Editing an antibody Fv against an ArsR family regulator

The target was an ArsR family transcriptional regulator from Herbaspirillum, possibly a single domain of it.

Target sequence: MKRDKALMTDILTTLSTFGTSYGDIEKIQTNLTTQNTPPELIQHHLRLLHDRGLVAVDIHQFWRLTDQGYDVVESGGNLGDAPSDATRKARGFDN

Starting VH and VL, each numbered sequentially: VH: QVQLQQSGAELVKPGASVKLSCKASGYTLTNNAMNWVRQRPEQGLEWIGWIYFENGETQYNEKFKGKATLTTDTSSSTAYMQLSRLTSEDSAVYFCARGLSFLTFRYWGQGTLVTVSA VL: DIVMTQSPATLSVTPGDRVSLSCRASQSIDDFLHWYQQKSHESPRLLIKYASTLQSGIPSRFSGSGSGSDFTLSINSVEPEDVGVYYCQNRNVESVTFGAGTKLELK

Computed backbone of the complex, before any changes:
Amino acid sequence: MKRDKALMTDILTTLSTFGTSYGDIEKIQTNLTTQNTPPELIQHHLRLLHDRGLVAVDIHQFWRLTDQGYDVVESGGNLGDAPSDATRKARGFDN
Amino acid sequence: QVQLQQSGAELVKPGASVKLSCKASGYTLTNNAMNWVRQRPEQGLEWIGWIYFENGETQYNEKFKGKATLTTDTSSSTAYMQLSRLTSEDSAVYFCARGLSFLTFRYWGQGTLVTVSA
Amino acid sequence: DIVMTQSPATLSVTPGDRVSLSCRASQSIDDFLHWYQQKSHESPRLLIKYASTLQSGIPSRFSGSGSGSDFTLSINSVEPEDVGVYYCQNRNVESVTFGAGTKLELK
């Protein structure tokens, strides 16, 4: 499946609108901007967001924003670039 | 397209056991639980419990502990429910149900009629 | 367990009526409430999820409202095909309770 950064941002924004700060696949699907996004595609992008530390999931597949996920939503959806080894070392991983 | 195909009707005597099956097809998300629901004649819906295919984890309604035993065969995408020590109170239609999400029953099997008769 | 109380037990209607079905939980369940329709000799059908979200393919005459412990399913203009029994369903952490159902019938 392709990576769609617009879908990643739409998922984050969608999660931010839930009153209980949780979402499963069906609640996310219903509330995305694009109607009828395939559940497999939503799950793939949730896993990519999880890899970035922007969402967390429980054993029953309920998703929520992490603190970092809220930072992205509040910044207007800027996902930024993935850290490189050099960037990681410069930001305090040099010890 | 998701389909849940249940095993055929059962006619059994009191004290016997029965094992019902529910085969899932047309959907590959395996991280969601299969649920079982009882409906006795002219009665409402009663949740029995759920089981996860991947790890076999279960949760039961307290009313059905010791009555129902849930198992799975992941390779055939089939869930099973064994009902034991049957009495006439166990005569009912038994549904399997699942969804894309936990405890949201978008998809239902056709039901299996169990009749317990002396 | 959470007790789900549905009222009325039976509702007799004329096509075109606006009707409301009540479901009350014995304690707060936030929006963890789903509505199902069961027609005679059929499996239940999901109508409304999370109190107010209409399931894909369900006619827009159906709507849900409420949160916490008081929930309503509304049909703004009943059609003859809406005859059946309507169940609410909670989620209590990892368990489920259904209401006893409301039978919708034609006069």

All structures and effects described here were computed, and none comes from a binding measurement.

The first round made the edit VH Y52W in CDR-H2, and the predicted effect was negative. The tyrosine had rested against target H60 and hydrogen-bonded to it. With tryptophan, which is bulkier and lacks the hydroxyl, no reliable binding position emerged, so the starting design remained the parent sequence.

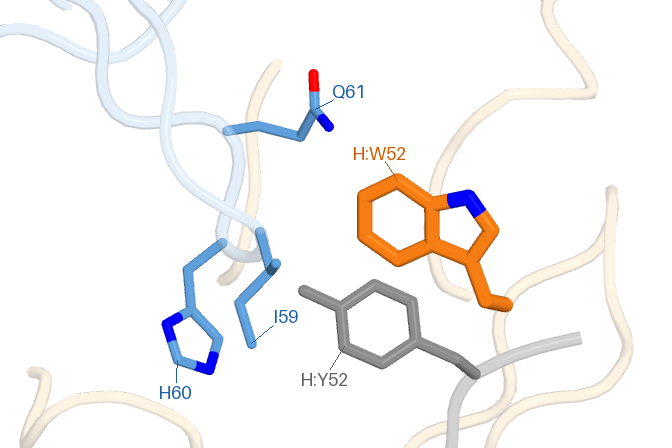
VH Y52W near target I59, H60 and Q61, with the old side chain in gray, the new one in orange and target residues in blue. These views use one predicted model apiece and draw its polar contacts as dashes; the description keeps to bonds found in a majority of the models.

Round 2 paired VH T104K in CDR-H3 with VL R91F in CDR-L3 and came out behind in the prediction. The threonine had grazed target D24 and E26, and the arginine had leaned on target F62. Lysine near acids and phenylalanine near an aromatic ring are chemically plausible, but the complex could not be modelled with confidence, leaving the cause unclear.

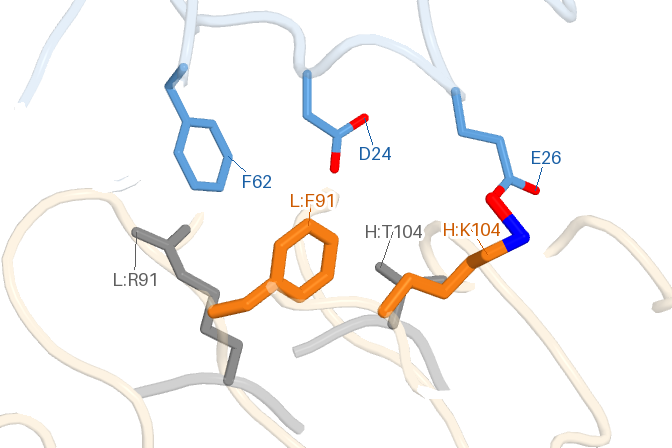
VH T104K and VL R91F with target D24, E26 and F62.

Round 3 introduced VL F32E in CDR-L1, which was predicted to strengthen binding greatly. The phenylalanine had made no consistent contact, and the glutamate only brushed target Y22. Elsewhere, VH T28 gained a hydrogen bond to target E40 and VL R91 formed a salt bridge with target D24. Replacing an idle ring with a polar group may have let the whole Fv settle better. This variant became the parent sequence.

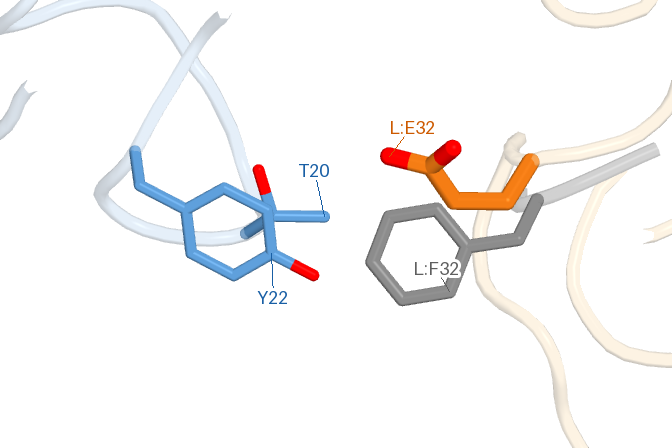
VL F32E beside target T20 and Y22.

In round 4, VH F102W in CDR-H3 was predicted to impair binding. Both rings lay against target H60 and F62, but contacts shifted around the larger one. VL E32 gained a salt bridge to target K27, while VH L29 lost touch with target E40 and VL K49 with target E26. The added bulk may have nudged the Fv out of place, and the edit was dropped.

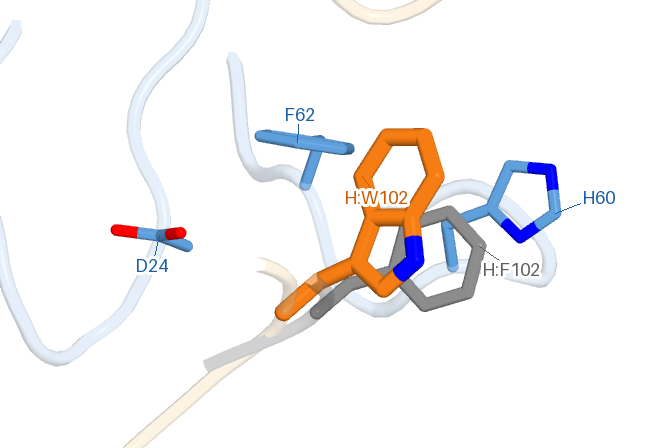
VH F102W with target D24, H60 and F62.

Round 5 combined VH F102L with VL R91M, and the pair came out ahead in the prediction. Leucine kept the contact with target H60 but not F62. Methionine stayed against F62 while giving up the salt bridge to target D24. VH T30 gained hydrogen bonds to target Q43, and VH Y52 shifted its bond to the backbone of H60. Smaller nonpolar side chains may have fitted this patch better, although neither edit could be credited alone. Both entered the parent sequence.

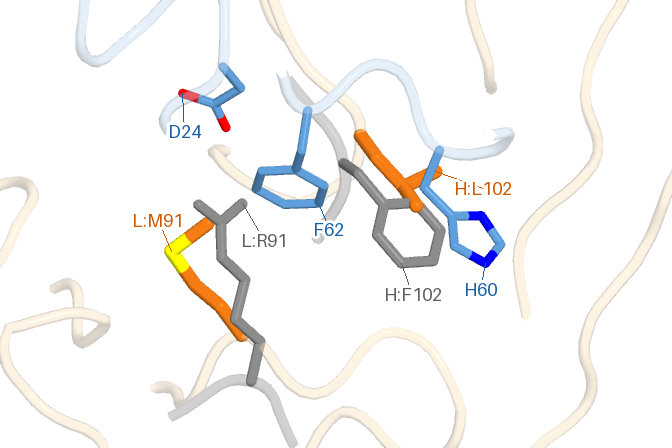
VL R91M and VH F102L with target D24, H60 and F62.

For round 6, VH W50Y in CDR-H2 and VH L102Q together were expected to hurt binding badly. Both old side chains had pressed against target H60. The tyrosine now hydrogen-bonded to H60 and the glutamine to its backbone, but VH L29 left target P39, and VH T30 lost its side-chain bonds to target Q43 and R47. The new polar contacts apparently did not repay those losses, and the parent sequence stood.

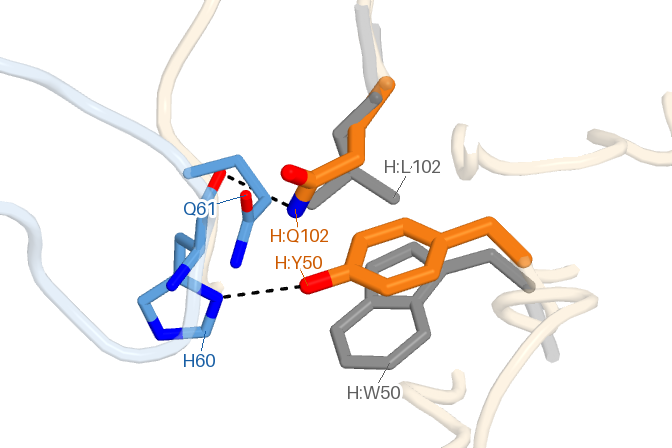
VH L102Q and VH W50Y near target H60 and Q61.

Round 7 changed neighbors in CDR-H3, VH L100S and VH S101E, with a strongly negative predicted effect. The leucine had covered target E26 and P39, while the serine had hydrogen-bonded to target D24 and the backbone of E26. The variant had no dependable placement and was discarded. Lost nonpolar surface and a new negative charge among acids could both have contributed.

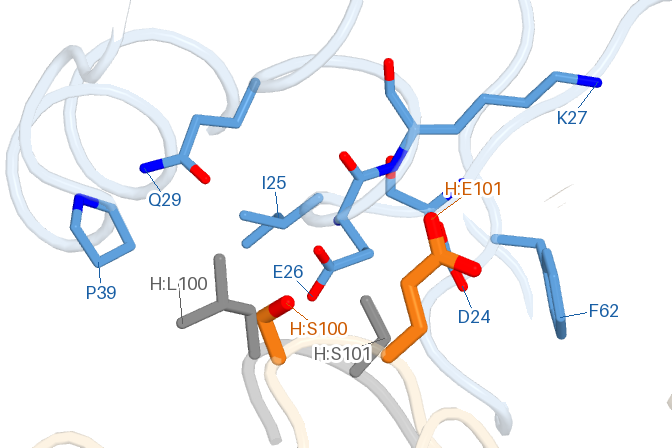
VH L100S and VH S101E laid onto the parent sequence's pose, with target D24, I25, E26, K27, Q29, P39 and F62.

The edits of round 8, VH L29W in CDR-H1 and VL V93Y in CDR-L3, were predicted to weaken binding. Tryptophan kept the leucine's contacts with target P39, E40 and Q43 and also reached target I25. Tyrosine kept the valine's contact with target H60 but lost F62. VH T30 lost its bonds to target Q43 and R47, suggesting that the larger rings disturbed the fit. Neither was kept.

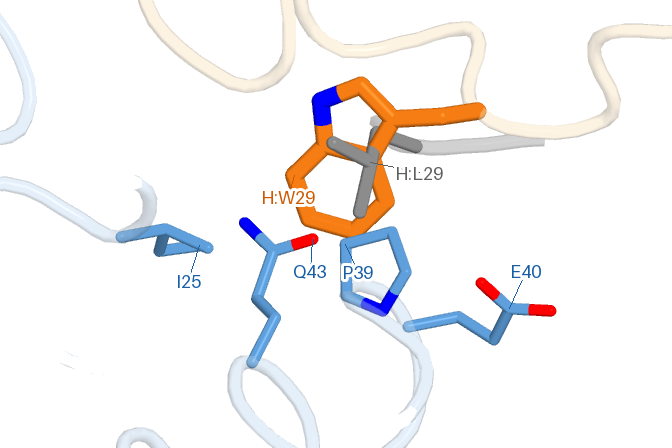
VH L29W with target I25, P39, E40 and Q43.

Round 9 tried VL D31E in CDR-L1, which came out behind in the prediction. Aspartate had formed a salt bridge with target K27, whereas glutamate merely skimmed target T20. The charge was the same, so the extra methylene probably misplaced the carboxylate. Aspartate stayed.

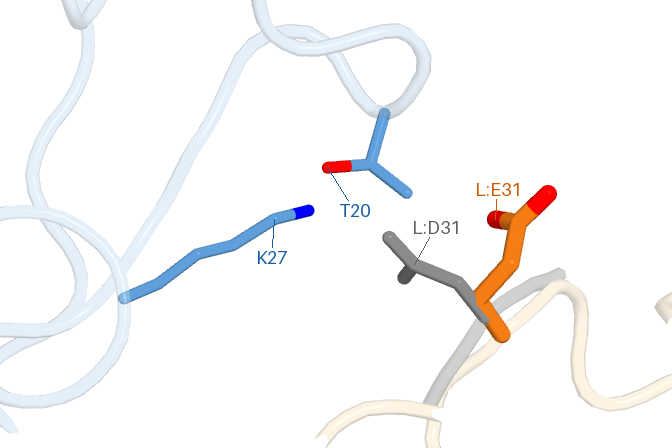
VL D31E near target T20 and K27.

In round 10, VH Y52W joined the framework edit VL K49R, and together they were predicted to impair binding severely. Arginine preserved the lysine's salt bridge to target E26 and added a hydrogen bond to target T30. Tryptophan lay against target H60 and Q61 but lacked the tyrosine's backbone bond, and VH L29 and VH T30 lost their hold on target Q43. Round 1 made tryptophan the likelier cause, though both edits were dropped.

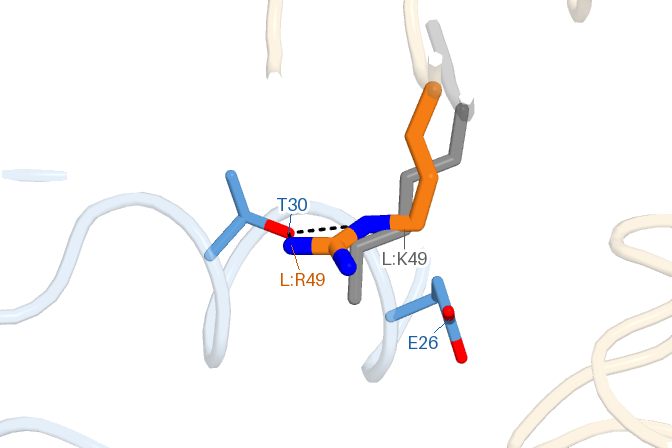
VL K49R with target E26 and T30.

Round 11 brought VH N31H in CDR-H1 and VL M91I, which fell far behind in the prediction. Histidine touched target Q61 as asparagine had. Isoleucine lost the methionine's contact with target F62, perhaps because a shorter, branched side chain could not reach it. VH T30 also lost its backbone bond to target Q43, and the parent sequence was retained.

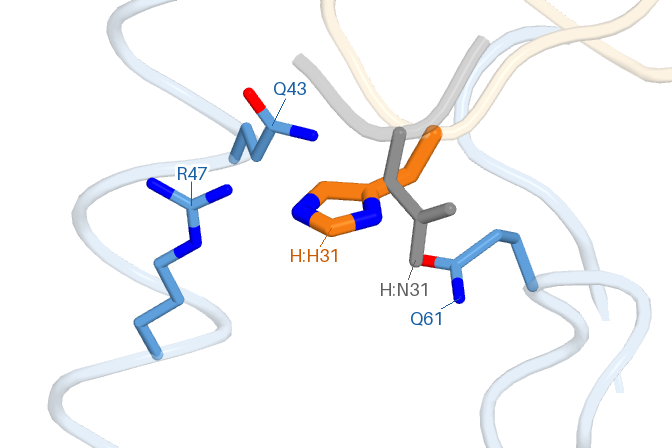
VH N31H with target Q43, R47 and Q61.

The predicted effect of VH L100I with VH T104I, in round 12, was negative. Both positions kept their contacts, including those with target E26, and VH I100 also reached target I25. Only the contact between VL E32 and target Y22 disappeared, so the contacts explained little. Neither edit was carried forward.

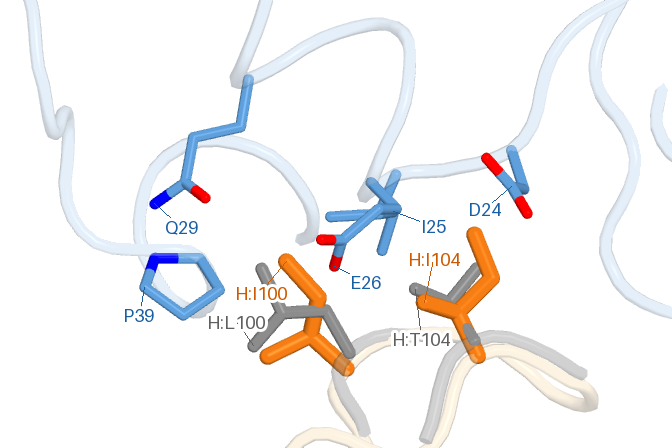
VH L100I and VH T104I with target D24, I25, E26, Q29 and P39.

Round 13 combined the reversion VH L102F with VH T104A and was predicted to weaken binding sharply. The positions still touched target H60 and E26, respectively, but VH T30 lost its backbone bond to target Q43 and its bond to R47. Either the restored ring or the trimmed threonine may have shifted the Fv, and both edits were set aside.

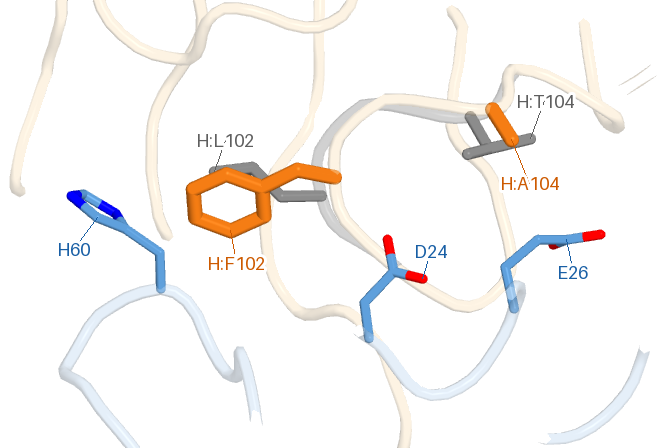
VH L102F and VH T104A with target D24, E26 and H60.

In round 14, VH E57L in CDR-H2 and VH L100F were expected to help binding. The glutamate had only grazed target I59 and H60, whereas leucine settled against I59, a natural nonpolar partner. Phenylalanine kept the contact with target P39 and exchanged E26 for Q29. Aromatic rings often sit well against proline, so either edit could have contributed. The pair was taken into the parent sequence.

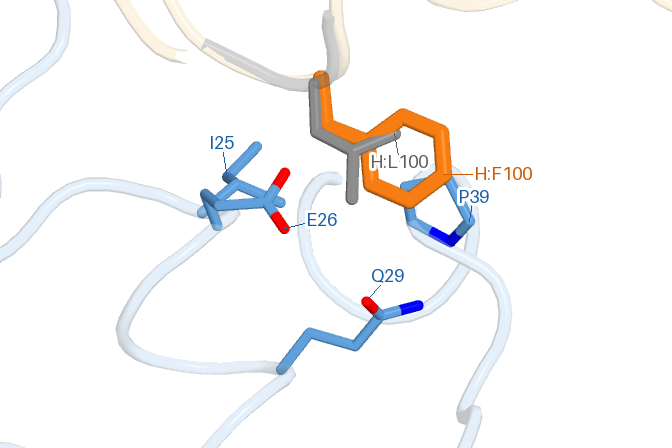
VH L100F with target I25, E26, Q29 and P39.

Round 15 tested VH Y52S with VL D31T, a combination predicted to impair binding. Serine, probably too short, lost the tyrosine's bond to the backbone of target H60. Neutral threonine could not form the aspartate's salt bridge to target K27. VL E32 took over that bridge, but contacts between CDR-H1 and target Q43 thinned, and the variant was not kept.

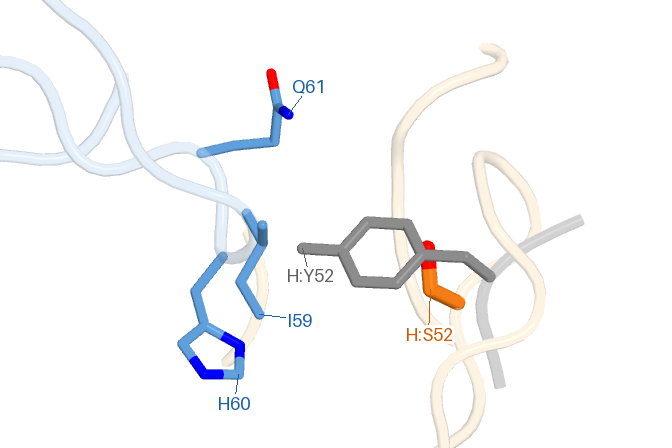
VH Y52S near target I59, H60 and Q61.

Round 16 made VH S101T and VH R106K in CDR-H3, and the predicted effect was negative. Threonine hydrogen-bonded to target D24 but lost the serine's bonds to the backbone of target I25 and E26. Lysine kept the salt bridge to E26 without the arginine's bond to target Q29. VH T30 also released target Q43. These conservative swaps seemed to alter a closely fitted polar network, and both were dropped.

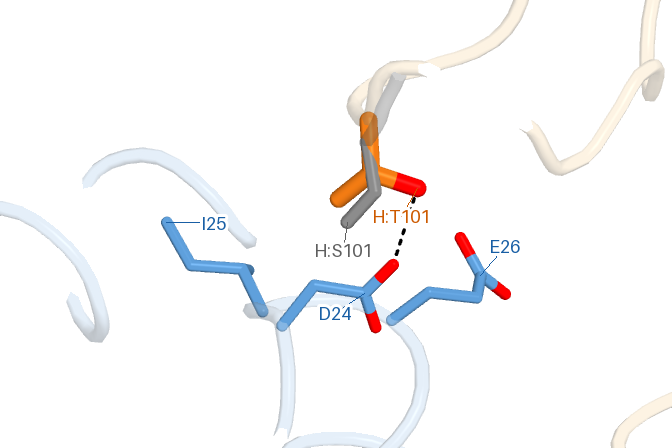
VH S101T with target D24, I25 and E26.

The best design was therefore that of round 14, carrying VH E57L, VH L100F, VH F102L, VL F32E and VL R91M. It came out far ahead of the start in the prediction, with a confidently modelled interface.

Final sequences: VH: QVQLQQSGAELVKPGASVKLSCKASGYTLTNNAMNWVRQRPEQGLEWIGWIYFENGLTQYNEKFKGKATLTTDTSSSTAYMQLSRLTSEDSAVYFCARGFSLLTFRYWGQGTLVTVSA VL: DIVMTQSPATLSVTPGDRVSLSCRASQSIDDELHWYQQKSHESPRLLIKYASTLQSGIPSRFSGSGSGSDFTLSINSVEPEDVGVYYCQNMNVESVTFGAGTKLELK

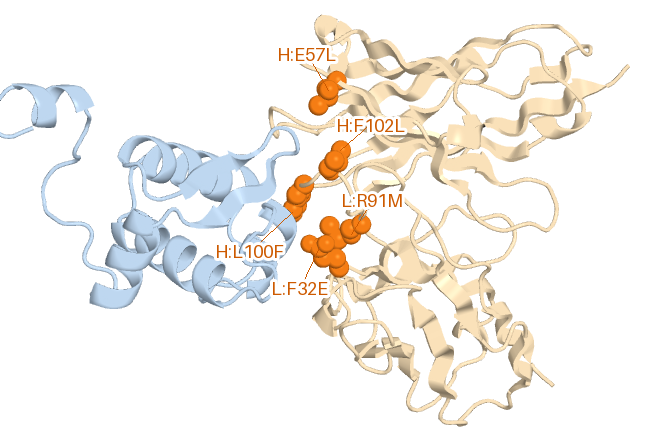
The final complex, with the target in pale blue, the binder in pale orange and side chains that differ from the start as orange spheres.

For this target, the predictions favor nonpolar contact around the I59 to F62 stretch, supplied by VH W50, VH L57, VH L102, VL M91 and VL V93, with VH Y52 bonding to the backbone of target H60. VH L29 and VH F100 suit target P39, while VH T28 and VH T30 provide hydrogen bonds to target E40 and Q43. Weakened bonding to Q43 recurred among variants that fell behind.

On the charged patch, the predictions favor VL K49 and VH R106 opposite target E26, VL D31 opposite target K27, and a small serine at VH 101 beside the target backbone. Glutamate at VL 32, near target Y22, gave the largest predicted step forward. The predictions argue against tryptophan at VH 52 or VH 102 and against lengthening VL D31. More tentatively, since these edits came in pairs, they disfavor an acid at VH 101, replacing VH T104, and adding local contacts at the expense of the hold on target Q43.